Our target is a helix-turn-helix domain-containing protein from Actinomycetes.

Target sequence: MITSSLTHEELLRLPAIVDLSTAARALGVGRTKAYELAKQDLFPCSVLRIGTSYRVRTADLLRLVGIERHGADQEDPSDRTGG

Starting nanobody, numbered sequentially along the chain: QVQLVESGGGLVQPGGSLRLSCAASGSIASYGPIGWYRQAPGKQRELVAHITRRGRTGYADSVKGRFTISRDNAKNTVYLQMNSLKPEDTAVYYCNEVIALFDGDFIIFRPLNGSWGQGTQVTVSS

This is the structural model for those sequences.
């Protein structure tokens, strides 16, 4: 279970791309451990190397902390199609 | 929203082989490590293999040398090749994202919460 150090509101205010330190806070992981995971290719989502730094997409962080919708809430439009 | 769907299970005799597929509806290139788990009747689900985004792998001792995990990003699929199957490999097999955690000096893998598919049944029987 991933427990963020940031609130839902704080997570939604993050830029689209963040550095690894910010990603670590979002996932509730210590910075040193987050860096070690990234070096070992074990970070829980894709990590981009840009210049000399690691970058992480905020959308991936939101998915990981459970801000995404639970499974498909099936909105089936078939019964209400005009026609 | 990306889901992982397992397939490729079946009934095989001891010593036989199967290849399981874990297909994603979106790009698995954006995911971290993906693992295969199995659950035999009356037992806890256990991690049998994992593969990282860049292709590093690890295995449970019970399957080392017999199972091979691989990934094909172009086909958006992670595979588990199972050779030399034994009756004790009988289980429902699941794939899931895994989260690496430090437990002292060890790295352990935990599944992503609440995201189990239907799995695929593997039965090894005479």
């Amino acid at each position: 279970m991933i427990t963020s150090s940031l609130t839902h509101e704080e997570l939604l205010r993050l830029p689209a791309i963040v550095d690894l330190s910010t990603a670590a806070r979002a996932l509730g992981v210590g910075r040193t451990k987050a860096y070690e995971l990234a070096k070992q290719d074990l970070f829980p989502c894709s990590v981009l190397r840009i210049g000399t730094s690691y970058r992480v997409r905020t959308a991936d962080l939101l998915r990981l902390v459970g801000i995404e919708r639970h499974g498909a809430d099936q909105e089936d439009p078939s019964d209400r199609t005009g026609g | 929203q990306v889901q992982l769907v397992e397939s490729g299970g079946g009934l095989v005799q001891p010593g036989g082989s199967l290849r399981l597929s874990c297909a994603a509806s979106g790009s698995i290139a954006s995911y971290g490590p993906i693992g295969w788990y199995r659950q035999a009747p009356g037992k806890q689900r256990e991690l049998v293999a994992h593969i990282t985004r860049r292709g590093r792998t690890g295995y449970a001792d019970s399957v080392k040398g017999r199972f091979t995990i691989s990934r094909d990003n172009a086909k958006n699929t992670v595979y588990l090749q199972m050779n030399s199957l034994k009756p004790e490999d009988t289980a429902v097999y699941y794939c899931n994202e895994v989260i690496a955690l430090f437990d002292g000096d060890f790295i352990i893998f935990r599944p992503l919460n609440g995201s189990w598919g239907q799995g695929t049944q593997v039965t090894v029987s005479s």

All the structures and binding effects here are computed estimates, and it would take experiments to confirm them.

We begin with R54T/L112Y, which is predicted to be neutral, so we keep the starting design. In CDR2, R54 rests against the target's D41 and hydrogen-bonds to it through the backbone. Threonine preserves both contacts and adds another hydrogen bond. In CDR3, L112 only grazes the target's R63 and L64, whereas tyrosine leans on L64 and bonds to the R63 backbone. These extra contacts bring no net gain.

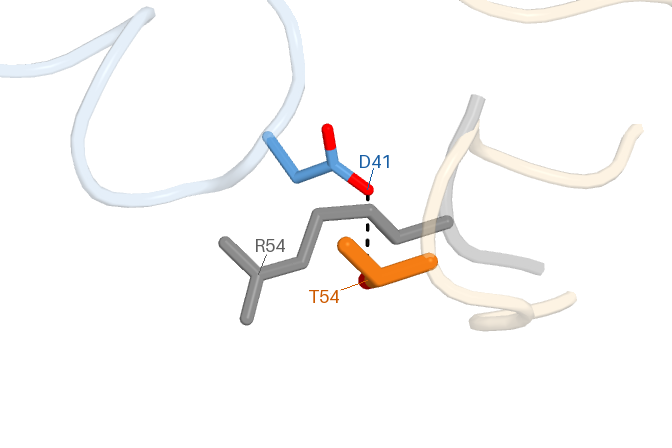
R54T beside the target's D41, with the old side chain in gray, the new one in orange and target residues in blue. These views use one predicted model apiece and draw its polar contacts as dashes; the text goes by what most predictions agree on, which may be fewer bonds.

Next is R54G, and the calculation is indifferent to it. Glycine gives up the side-chain contact with the target's D41 but retains the backbone hydrogen bond. In this design, at least, the arginine side chain seems dispensable. The starting design stays.

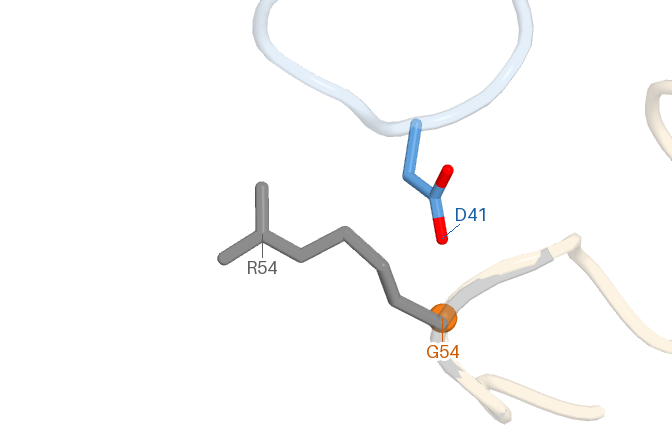
R54G, shown with the target's D41.

T52S is also level by the score, and is not adopted. This CDR2 threonine sits against the target's D41 and hydrogen-bonds to it. Serine, which has the same hydroxyl but no methyl group, does both as well.

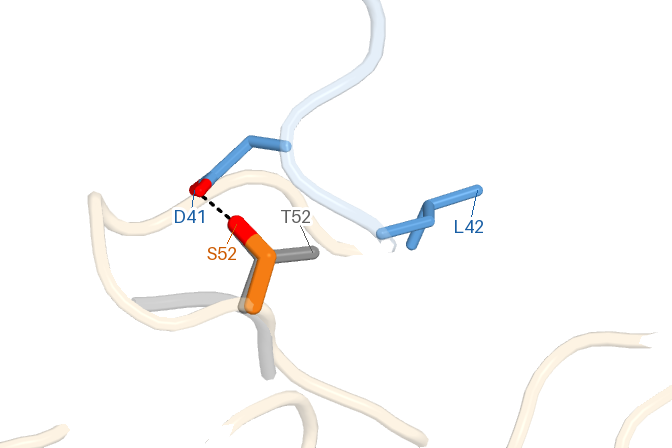
T52S near the target's D41 and L42.

The mutant I107E/F109M is disfavored by the calculation, and we set it aside. Both original CDR3 residues lie against the target's L42. The mutant cannot be placed reliably on the target, so we have no new contacts to read. A charged glutamate would be a poor partner for leucine, but we cannot separate its effect from the methionine's.

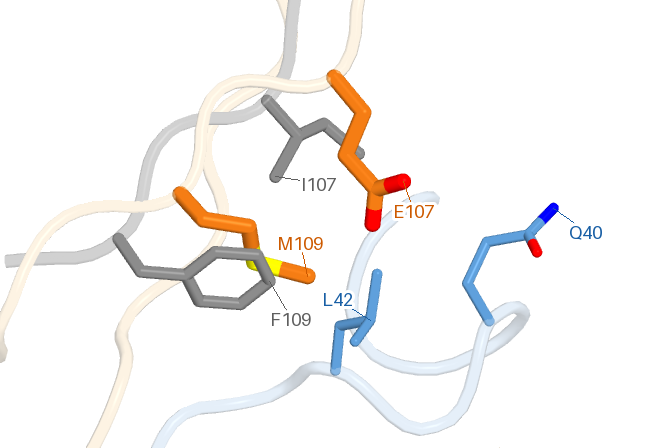
I107E/F109M, with the target's Q40 and L42.

With T52V/I107F, the predicted effect is neutral, and the starting design stands. Valine at 52 still touches the target's D41 but has no hydroxyl to bond with it. Phenylalanine at 107 reaches beyond L42 to the target's L37 and Q40. Meanwhile, the binder's L112 picks up the target's I2, and its F102 loses the target's K33 and L37. The gains and losses may simply cancel.

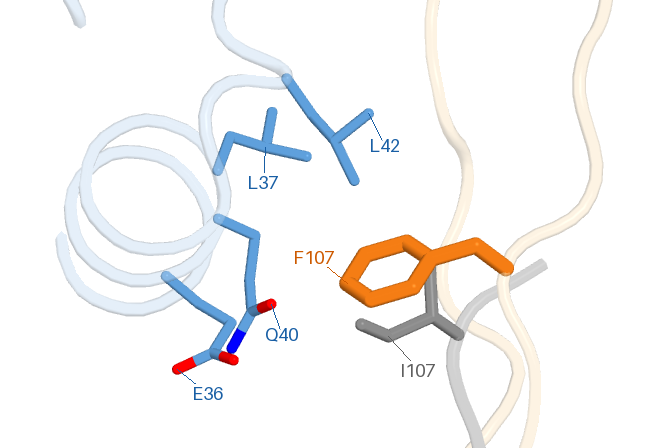
I107F among the target's E36, L37, Q40 and L42.

Now R53S, which is predicted to be beneficial and becomes the best design so far. The CDR2 arginine makes a backbone hydrogen bond to the target's D41, lies along S46 and bonds to the V47 backbone. Serine exchanges these for a side-chain hydrogen bond to D41. Elsewhere, the binder's S30 gains a hydrogen bond to the target's D60, and L112 meets the target's I2. A small hydroxyl suits an aspartate, and removing the long arginine may let the neighboring loops settle.

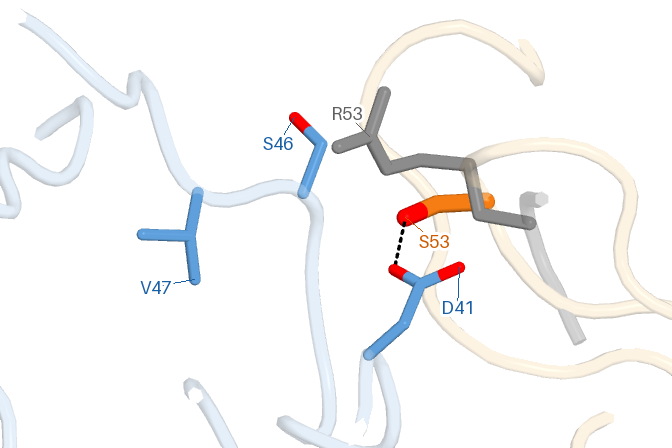
R53S with the target's D41, S46 and V47.

Building on R53S, we try S30F/L112Y, which is inferior by the score and is dropped. In CDR1, phenylalanine at 30 keeps the backbone pairing with the target's S46 and touches R57, but cannot hydrogen-bond to D60. Tyrosine at 112 stays against the target's L64 and bonds to the backbones of R63 and L64, while letting go of I2. The binder's R56 also comes to rest on the target's Q40. The lost D60 bond is a plausible cost, though either mutation could be responsible.

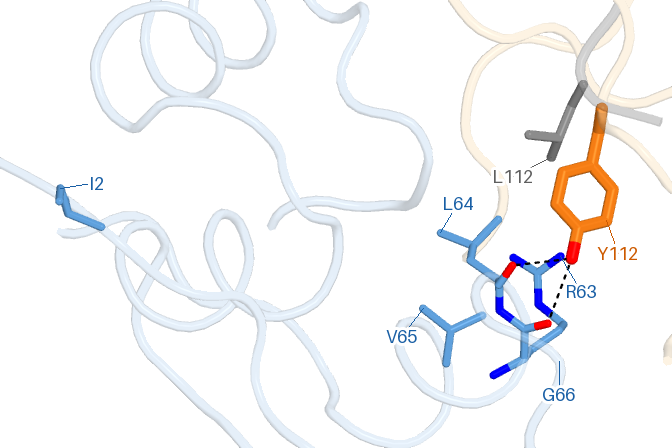
L112Y with the target's I2, R63, L64, V65 and G66.

The calculation strongly disfavors R54I/R56S/F109L, so we do not keep it. Beforehand, R54 contacts the target's D41, R56 skims Q40 and D41, and F109 lies against L42. Afterward, there is no trustworthy model of the complex. Removing two positive charges near an aspartate might matter, but the contacts cannot tell us which mutation does the harm.

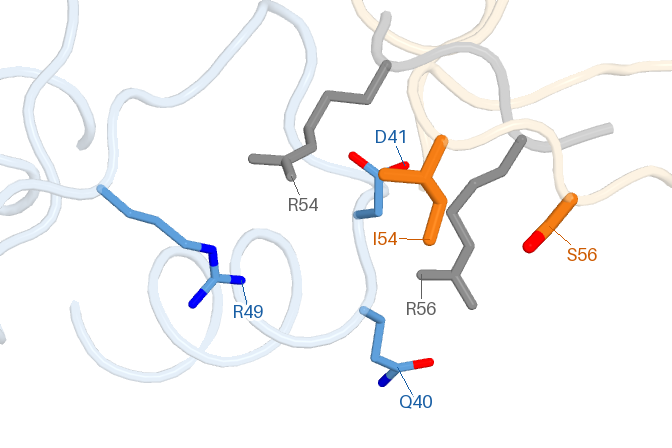
R54I/R56S near the target's Q40, D41 and R49.

P33T is predicted to be deleterious and is also discarded. The CDR1 proline nestles against the target's L42, while threonine only brushes D41 and L42. Next door, the binder's G32 loses its backbone hydrogen bond to the target's P44. Proline probably supplies both a nonpolar surface and the loop shape that this bond requires.

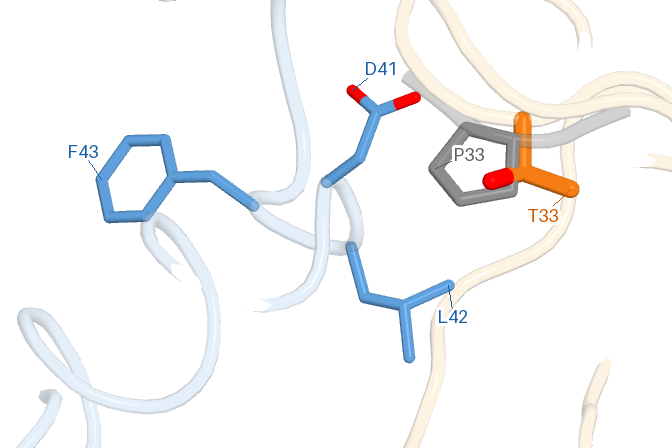
P33T beside the target's D41, L42 and F43.

Then comes Y31F/I108V/F109L. It is superior by the score, and all three mutations join R53S in the best design so far. Position 31 in CDR1 rests against the target's R63 with or without its hydroxyl. In CDR3, neither isoleucine nor valine at 108 makes a lasting target contact, and leucine at 109 has less contact with the target's L42 than phenylalanine does. These contacts do not explain the improvement, and no single mutation can take the credit.

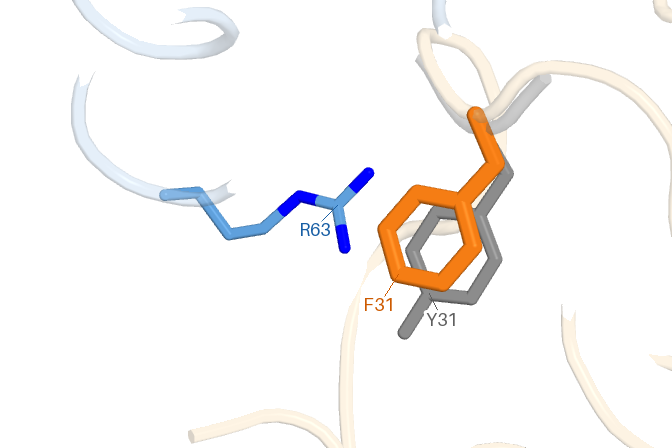
Y31F at the target's R63, with the old binder laid onto the new pose.

We return to T52S on this new background, where the calculation disfavors it, so threonine stays. Serine still touches and hydrogen-bonds to the target's D41, but the binder shifts on the target, and its R56 gains a bond to the target's Q40 backbone. Perhaps the threonine methyl helps steady this particular arrangement. Notice that the same mutation can be neutral in one design and costly in another.

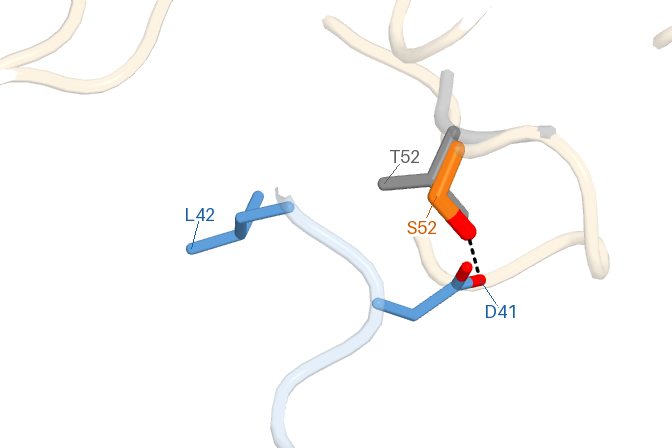
T52S with the target's D41 and L42.

E97Q/L109F is predicted to be strongly deleterious, and we reject it. E97 in CDR3 forms a salt bridge with the target's R63, which uncharged glutamine hardly reaches. Phenylalanine at 109 regains contact with the target's L42, and the binder moves. Since earlier designs tolerate F109, the lost salt bridge is the likelier cause, although it is not tested alone.

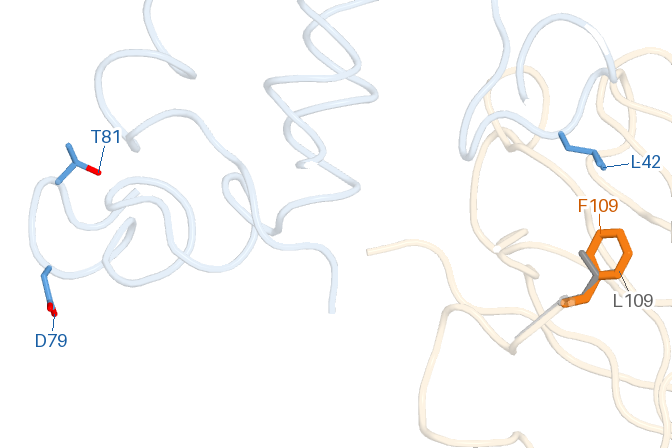
L109F with the target's L42, D79 and T81.

S30T/G55R is favored by the calculation, and we carry both mutations forward in the best design so far. Threonine at 30 keeps serine's backbone pairing with the target's S46 and its hydrogen bond to D60. It adds a further bond to S46 and fits against R57 and D60. In CDR2, position 55 is only in glancing contact with the target's D41, whether it is glycine or arginine. The visible gains are at the threonine, but a positive charge near D41 could contribute too.

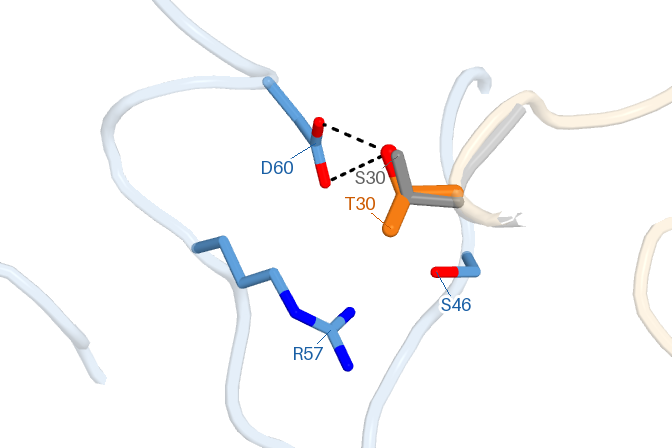
S30T among the target's S46, R57 and D60.

Against that design, P33E/L112A/S115E is far inferior by the score and goes no further. P33 normally covers the target's L42, L112 lies against the target's I2 and I67, and S115 in CDR3 has no persistent contact. The mutant yields no dependable binding geometry. Putting a charge beside L42 and trimming a hydrophobic side chain could both hurt, but their effects are not separated here.

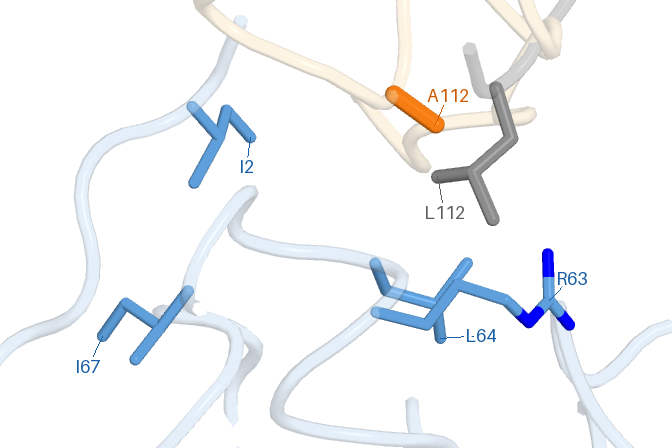
L112A with the target's I2, R63, L64 and I67.

The single mutation G32R is strongly disfavored by the calculation, so we keep glycine. G32 makes a backbone-to-backbone hydrogen bond with the target's P44, whereas arginine finds no stable contact. The binder shifts, and although its R56 gains contact with the target's Q40, its T30 loses the S46 backbone pairing, the R57 contact and the D60 hydrogen bond. Apparently CDR1 approaches too closely here to accommodate a large side chain.

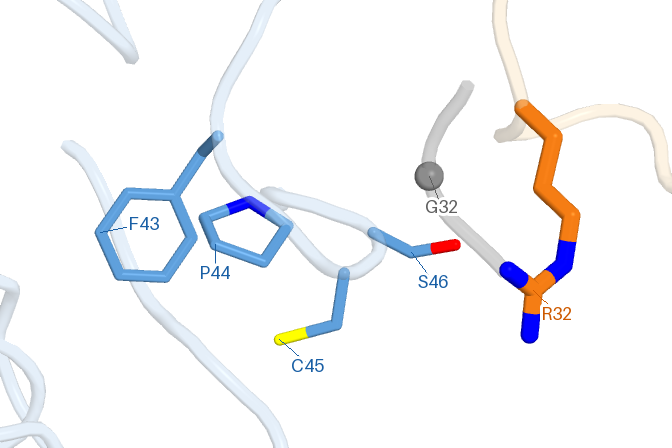
G32R near the target's F43, P44, C45 and S46.

R54Q is predicted to be deleterious, and arginine remains. In the current design, R54 touches the target's R49 as well as D41, despite the two positive charges being close. Glutamine keeps the D41 contacts and relieves that repulsion, but loses the R49 contact. Since glycine is tolerated at 54 in the starting design, any value in this arginine seems to depend on its surroundings.

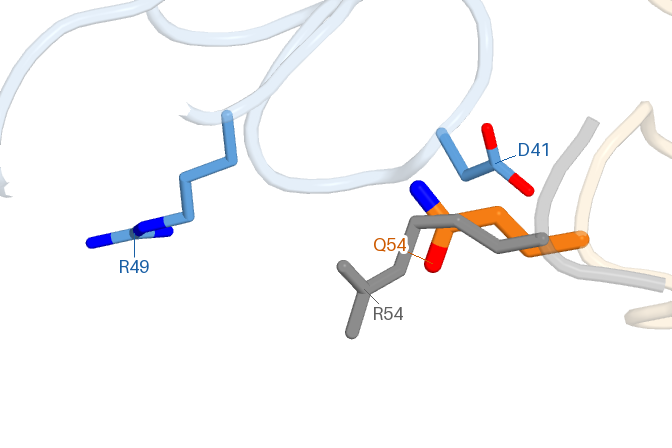
R54Q with the target's D41 and R49.

T30R/S53H/A100Y comes out far inferior by the score and is not retained. Arginine at 30 keeps the backbone pairing with the target's S46 and forms a salt bridge with D60, but brings its charge close to R57. Histidine at 53 still touches the target's S46 but loses serine's hydrogen bond to D41. In CDR3, tyrosine at 100 meets the target's L42 just as alanine does, and L112 gains the target's L64. All three replacements are bulkier, so crowding may combine with the repulsion and the lost bond to outweigh the salt bridge.

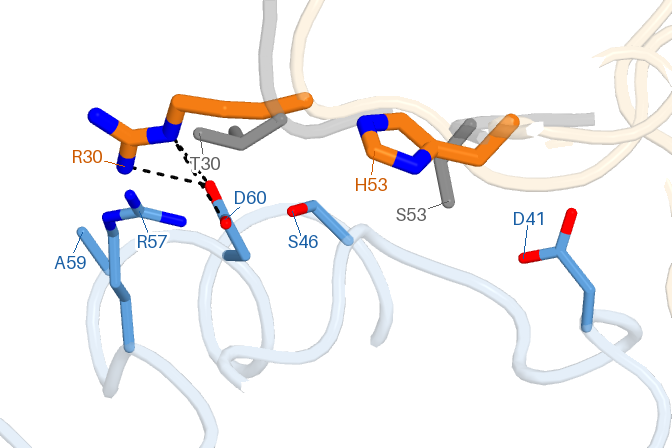
T30R/S53H with the target's D41, S46, R57, A59 and D60.

For S115D, the prediction is neutral, and we leave serine in place. Neither side chain engages the target consistently, which fits a position with little role in this interface.

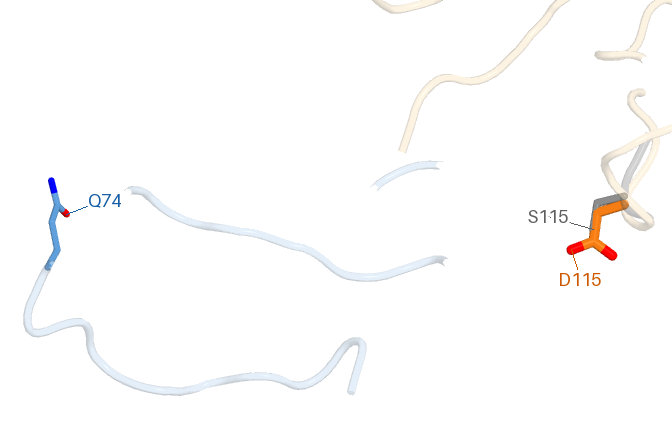
S115D, shown with the target's Q74.

I107F/N113Y is predicted to be strongly deleterious and is not adopted. Phenylalanine at 107 again extends from the target's L42 to L37 and Q40, and again the binder's F102 loses the target's K33 and L37. Position 113 in CDR3 trades a faint contact with the target's I67 for a faint one with R63. In CDR1, A29 gains the target's R63, while T30 fits less closely against D60. The two phenylalanines may compete for one surface, but I107F also appears in a neutral mutant, so that alone need not explain the drop.

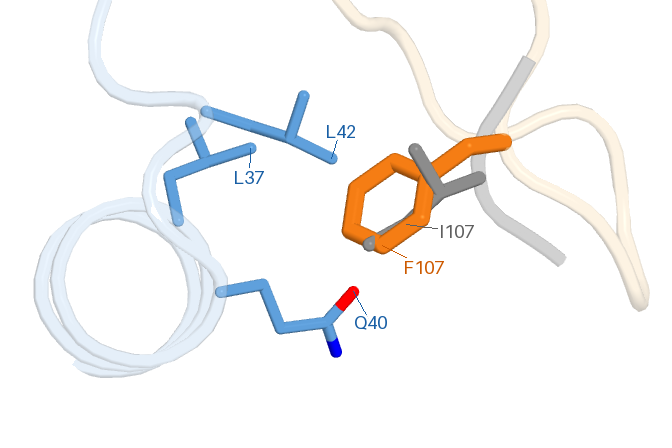
I107F with the target's L37, Q40 and L42.

The best design overall therefore carries S30T/Y31F/R53S/G55R/I108V/F109L. It is far superior to the starting design by the score, and its interface is predicted with confidence.

Final sequence: QVQLVESGGGLVQPGGSLRLSCAASGSIATFGPIGWYRQAPGKQRELVAHITSRRRTGYADSVKGRFTISRDNAKNTVYLQMNSLKPEDTAVYYCNEVIALFDGDFIVLRPLNGSWGQGTQVTVSS

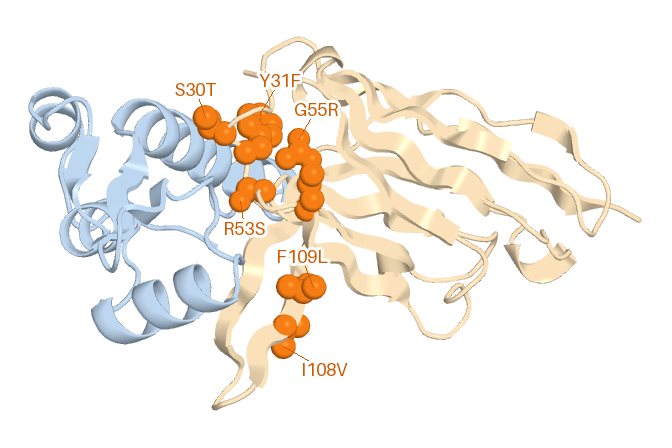
The whole final complex, with the target in pale blue, the binder in pale orange and the side chains that differ from the start as orange spheres.

So what does this target want? The predictions favor a CDR1 that lies close against it, with the binder's backbone at 30 and 32 hydrogen-bonded to the target's S46 and P44. That goes with glycine at 32, proline at 33, and a small hydroxyl residue at 30, here threonine, to reach the target's D60. Around the target's D41, they favor threonine at 52 and serine at 53 as hydrogen-bond donors, with arginine preferred over glutamine at 54 in the refined design. The target's R63 is met by an aromatic ring at 31 and a negative charge at 97.

The remaining contacts are largely nonpolar. The binder's P33, A100 and I107 gather around the target's L42, its F102 lies across K33, E36 and L37, and its I99 and L112 meet I2, with L112 also reaching I67. The predictions argue most directly against a large side chain at 32 or the loss of proline at 33. More tentatively, because those mutations come in groups, they argue against charges beside the target's L42, bulk at binder positions 30 and 53, neutralizing E97, and crowding F102 with a ring at 107.